Researcher: The target is a bacterial cyclic nucleotide-binding domain-containing protein.

Target sequence: MGIEKITEILRMCELFRELSDNELESIAKSGRIEKFESGEKIYEQGSIGTKLYILSEGRVTLERRVDLGGVRAANITVFALKEQKNRRLMGGWCALVGEQHVQMCSAVCEKPTKVISMRCSDLRETIIKDSTMRIKILEKLILLLRDRIYSSYEAIETL

Starting binder sequence: MSEAMKTLQPDLLYIAANYDEEDFKELTQRPKDAVMPVLTPEEQKEFLELDAAIHRAYERRKNQ

A model of the two together, with the target as the first chain:
Amino acid sequence: MGIEKITEILRMCELFRELSDNELESIAKSGRIEKFESGEKIYEQGSIGTKLYILSEGRVTLERRVDLGGVRAANITVFALKEQKNRRLMGGWCALVGEQHVQMCSAVCEKPTKVISMRCSDLRETIIKDSTMRIKILEKLILLLRDRIYSSYEAIETL
Amino acid sequence: MSEAMKTLQPDLLYIAANYDEEDFKELTQRPKDAVMPVLTPEEQKEFLELDAAIHRAYERRKNQ
């Protein structure tokens, strides 16, 4: 059984850290543990996203296939998620606001990996029923997006 | 700037903006290993210049 384990992992996740134990438990009911082997893709660039994933154990790289002109292409790693970090969320953030999304990268497991998977529709249904929880999650999302914008400006300034 | 670099630059900047200190060397090396075998010599020079700029910025940040 995994509800207590799932709740504990959610408590570590960057998006859900401000939720109460009851709020975490209600979200955890929508979660399932999925296991992947080294080399497997959790989702693939270009596919339609219907689930959010939260890293429990293992290591996942986010990769993008880029076309370099002619018939040349490369798969480049743009981020990595590790079990030792709080940044654990992968999949489309747009699903939290009720939009279908196209995966912008592939999520590739670098070793045996466990994730919590949640259908975006189930998570959204849970959030919509509880305005206090919804406000906490949306506020955290806004702060995370702000930090991403800030970091992008800092990177541009190094050019 | 070559068309290849125009395609790669946004992803390299994203990498530079988002990596923490422990991962920086490994995760900047991965795109380099992926693209160098398929870039022309001129494109390789462009890539290496961008890579060096990103590393200099990282070293300044680390020393602050």

Modeller: All structures and outcomes here are predictions from a structural model, plausible but not verified by measurement.

Researcher: Is L8->W in the binder's first helix predicted to be a gain-of-affinity substitution?

Modeller: No, predicted affinity falls sharply. Leucine rests against target L68, whereas the tryptophan variant cannot be placed reliably on the target. The large ring may not fit there.

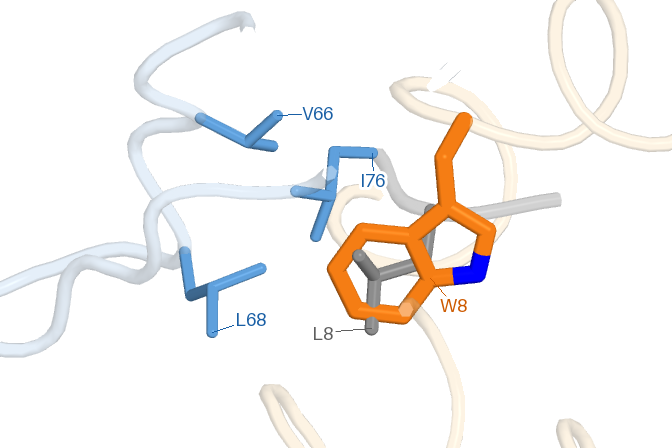
L8->W near target V66, L68 and I76, with the old side chain gray, the new one orange and target residues blue. The close-ups each come from a single predicted structure, whose polar contacts are dashed; some don't hold up in repeat predictions, and the text doesn't count them.

Researcher: Is the target expected to be bound less tightly after L8->F?

Modeller: Yes, much less tightly in the model. Phenylalanine keeps target L68 and reaches I76, but binder N18 loses its hydrogen bonds to target R87 and R148, and binder E22 its salt bridge to K85. Both aromatic edits suggest that extra bulk here disturbs the wider fit, so leucine stays.

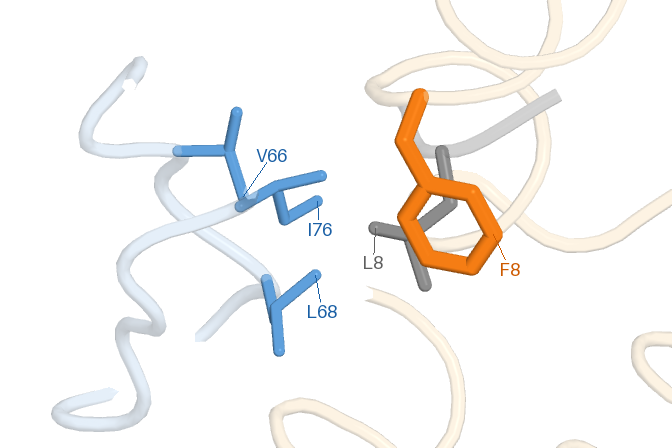
L8->F beside target V66, L68 and I76.

Researcher: Does A57->G, in the third helix, improve modelled complementarity?

Modeller: No, predicted binding is about the same. Alanine's methyl group lies against target T158, which glycine only grazes. That contact seems to contribute little, and the edit is not kept.

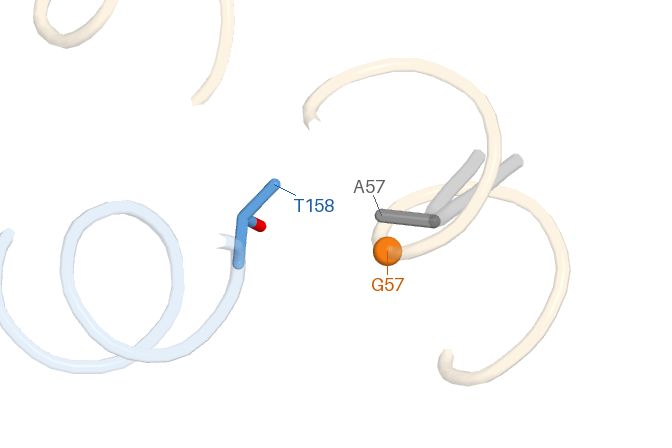
A57->G next to target T158.

Researcher: Would P31->Y, in the second helix, make the binder better?

Modeller: Probably not; it looks unchanged. Tyrosine leans on target I76 as proline does. Elsewhere, gains and losses may cancel: binder D23 pairs with target K85, for example, while binder Y14 loses its hydrogen bond to R87. Proline remains in place.

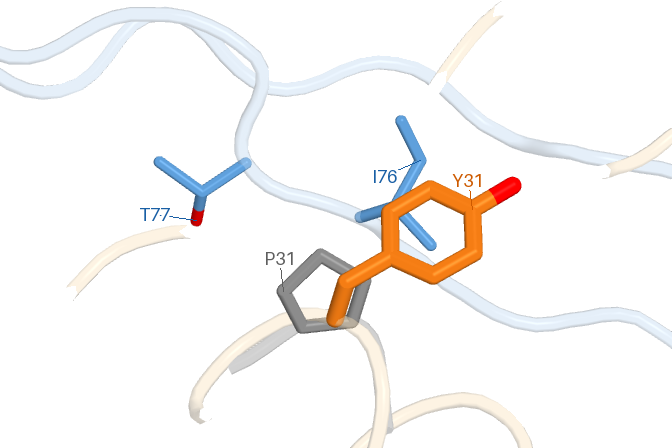
P31->Y with target I76 and T77.

Researcher: Is T40->V, in the loop before the third helix, expected to raise affinity?

Modeller: No, it reduces predicted affinity. Both side chains only brush target R72, and the salt bridge to target K85 passes from binder E22 to D23. These contacts do not explain the decline, though threonine's hydroxyl might help shape the loop.

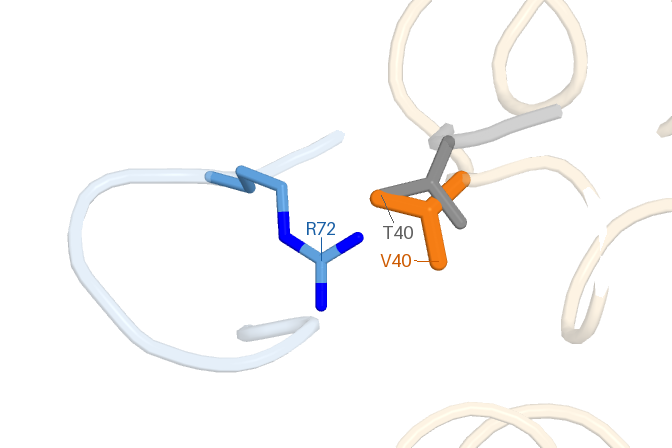
T40->V near target R72.

Researcher: Will the modelled hold on the target loosen after P31->A?

Modeller: No, it is predicted to tighten, and this variant becomes the working design. Alanine makes less contact with target I76, but binder L27 now meets T77 and binder Y19 hydrogen-bonds to E154. Binder Y14 and N18 lose hydrogen bonds to target R87 and R148, respectively. Alanine may let the helix settle better, without proline's rigid backbone or tyrosine's bulk.

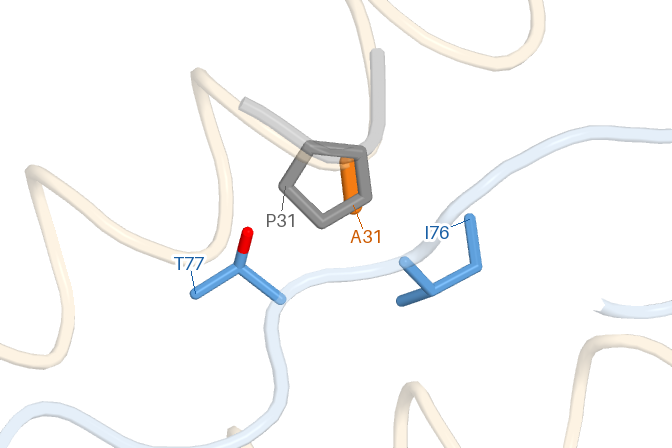
P31->A alongside target I76 and T77.

Researcher: Does A53->R, in the third helix, improve the predicted fit?

Modeller: No, modelled binding worsens. Alanine sits at the fringe of target T158, while arginine finds no stable partner, and the hydrogen bond from binder Y19 to target E154 disappears. The longer side chain seems to bring nothing useful.

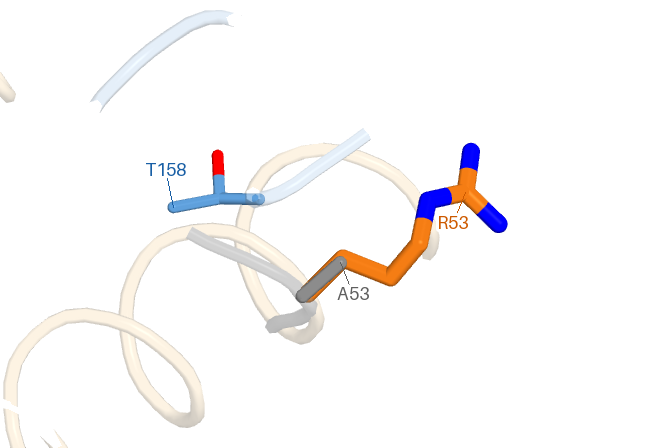
A53->R close to target T158.

Researcher: Would Q9->L, in the first helix, give a better binder?

Modeller: Probably, yes, so it joins P31->A in the working design. The contacts do not show why. Leucine touches target L159 less than glutamine does, while binder L13 loses L159 and binder Y19 loses its bond to E154. Leucine might stabilize the binder's own helix.

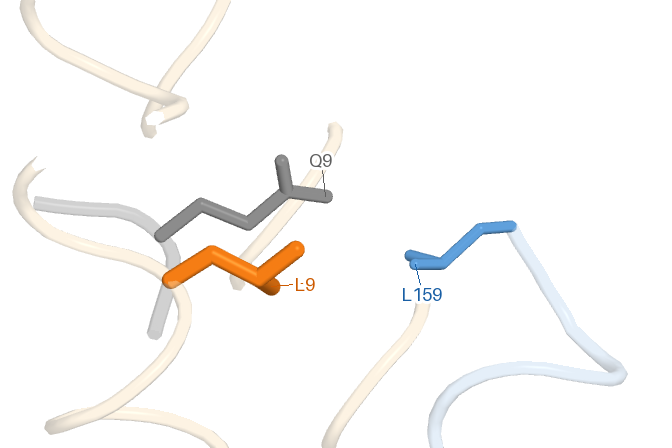
Q9->L beside target L159.

Researcher: Is L13->D, one helical turn along, a gain-of-affinity edit in the model?

Modeller: No, predicted affinity drops. Leucine nestles against target I156, whereas aspartate only skims I156 and S152. A short, charged side chain is probably a poor match for this nonpolar patch.

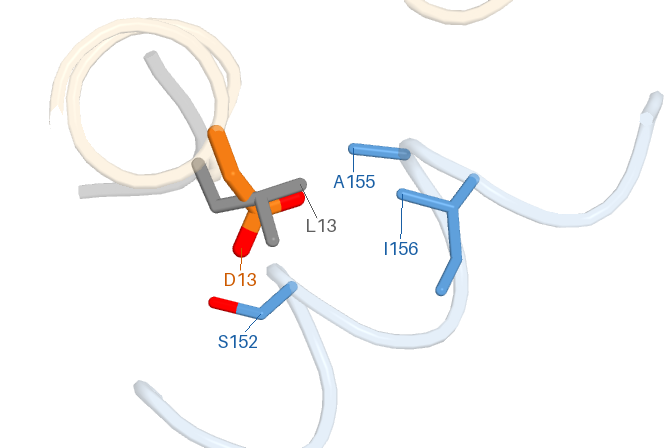
L13->D facing target S152, A155 and I156.

Researcher: Is the target predicted to be held less tightly after R60->H, near the binder's end?

Modeller: No, about equally tightly in the model. Histidine sits against target T158 more fully than arginine does, and binder N18 gains contact with F79. The added packing brings no clear benefit, so arginine stays.

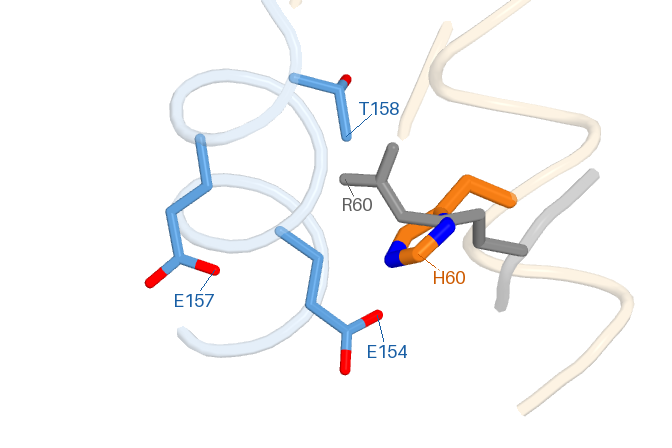
R60->H near target E154, E157 and T158.

Researcher: Does A53->L improve complementarity in the predicted interface?

Modeller: No, binding is predicted to worsen, even though leucine presses against target L159, which alanine now scarcely reaches. Since arginine also fares worse, this position may need a small side chain, whatever its polarity.

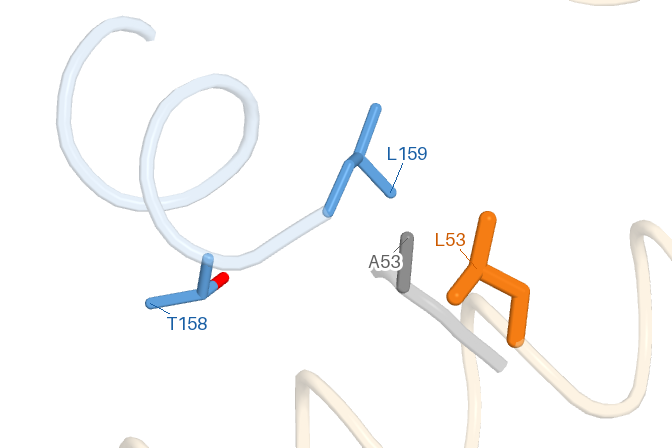
A53->L with target T158 and L159.

Researcher: Would L27->V, in the second helix, improve the binder?

Modeller: Probably not; it looks worse. Valine keeps leucine's contacts with target T77 and F79 and adds V78, and binder V35 reaches I76, so the contacts offer no explanation. Valine branches close to the backbone, which generally suits a helix less well and may be the cost.

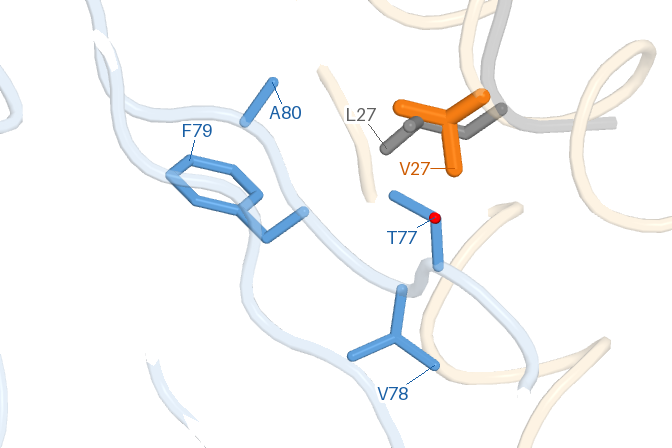
L27->V against target T77, V78, F79 and A80.

Researcher: Is Y19->N, in the loop after the first helix, predicted to gain affinity?

Modeller: Yes, modelled affinity improves, and the working design becomes Q9->L/Y19->N/P31->A. Tyrosine hydrogen-bonds to S151 on a target helix. Asparagine instead bonds to the backbone of target V78 and lies against F79, both in a strand. A short amide is well suited to an exposed strand edge, which may explain the gain. Binder L13, N18 and A31 also close onto target L159, F79 and I76, respectively, although the salt bridge between binder D23 and target K85 is lost.

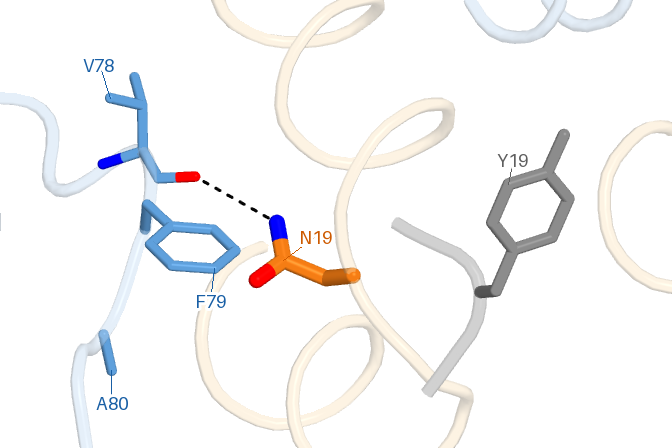
Y19->N by target V78, F79 and A80, with the old binder laid onto the new pose.

Researcher: Is binding expected to be less tight after R30->I, in the second helix?

Modeller: Yes, the prediction is weaker binding. Arginine lies along target T77 and forms a salt bridge with E110, despite the nearby positive charge of target R59. Isoleucine hardly reaches T77 and cannot pair with E110. Those losses seem to outweigh any relief from repulsion.

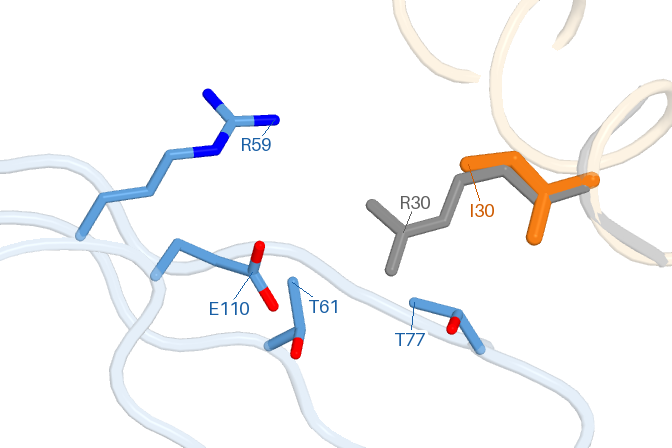
R30->I among target R59, T61, T77 and E110.

Researcher: Does L13->V improve the modelled fit to the target?

Modeller: No, predicted binding is essentially unchanged, and leucine stays. It now spans target A155, I156 and L159, while valine keeps only I156. Together with the aspartate result, this suggests that nonpolar contact with I156 matters more than reach.

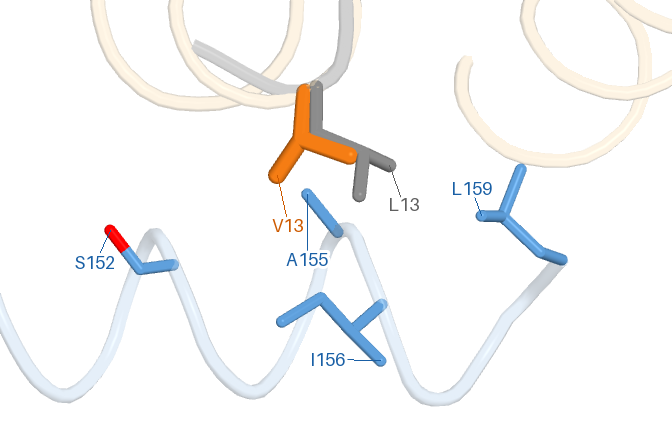
L13->V opposite target S152, A155, I156 and L159.

Researcher: Would R30->Y make the binder better?

Modeller: Probably not; the prediction is worse. Tyrosine makes no lasting target contact, giving up both T77 and the E110 salt bridge, and binder N18 slips off target F79. As with isoleucine, binder D23 regains target K85, apparently without making up for arginine's reach and charge.

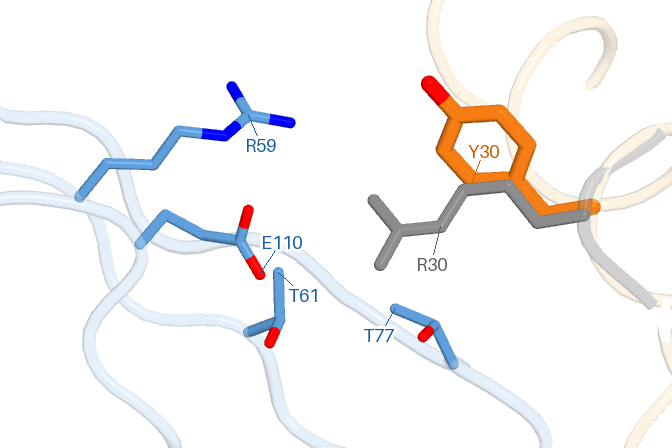
R30->Y near target R59, T61, T77 and E110.

Researcher: Which design comes out best overall?

Modeller: The one carrying Q9->L/Y19->N/P31->A. It is predicted to bind far better than the start, and its interface is modelled with confidence.

Final binder sequence: MSEAMKTLLPDLLYIAANNDEEDFKELTQRAKDAVMPVLTPEEQKEFLELDAAIHRAYERRKNQ

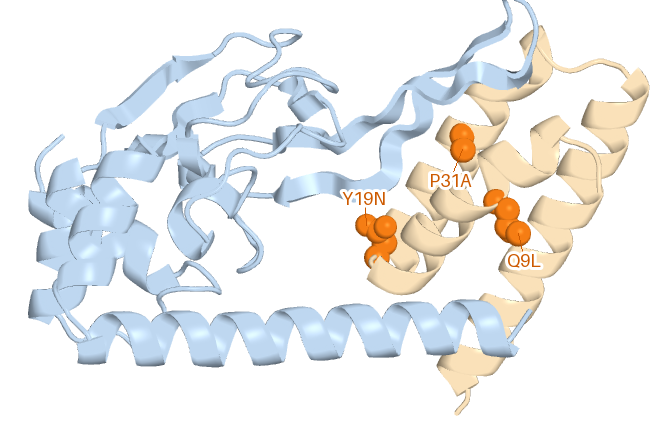
The whole final complex, with the target pale blue, the binder pale orange and side chains that differ from the start as orange spheres.

Researcher: What does this target want from a binder?

Modeller: The predictions favor nonpolar packing along the target strand from I76 to F79, supplied by binder L8, Y14, I15, L27 and A31, with asparagine at 19 bonding to the strand's backbone. Leucine is preferred at 8, which also covers target L68, and at 27. On the target helix, I156 favors a nonpolar partner at binder position 13, either leucine or valine. Leucine at 9 helps for reasons that remain unclear, while binder positions 57 and 60 tolerate the edits tried.

Around this packing, the predictions favor keeping binder R30 paired with target E110. Binder D11, D20, D23, E26 and E43 form modelled salt bridges with target R64, K85, K82, R59 and R72, respectively, though no variant tests them directly.

In the binder, the predictions argue against aromatic rings at 8, aspartate at 13, valine at 27 or 40, uncharged replacements at 30 and large side chains at 53. Extra contact alone is a poor guide, since several variants touch more of the target at the edited position yet are predicted to bind no better, or worse.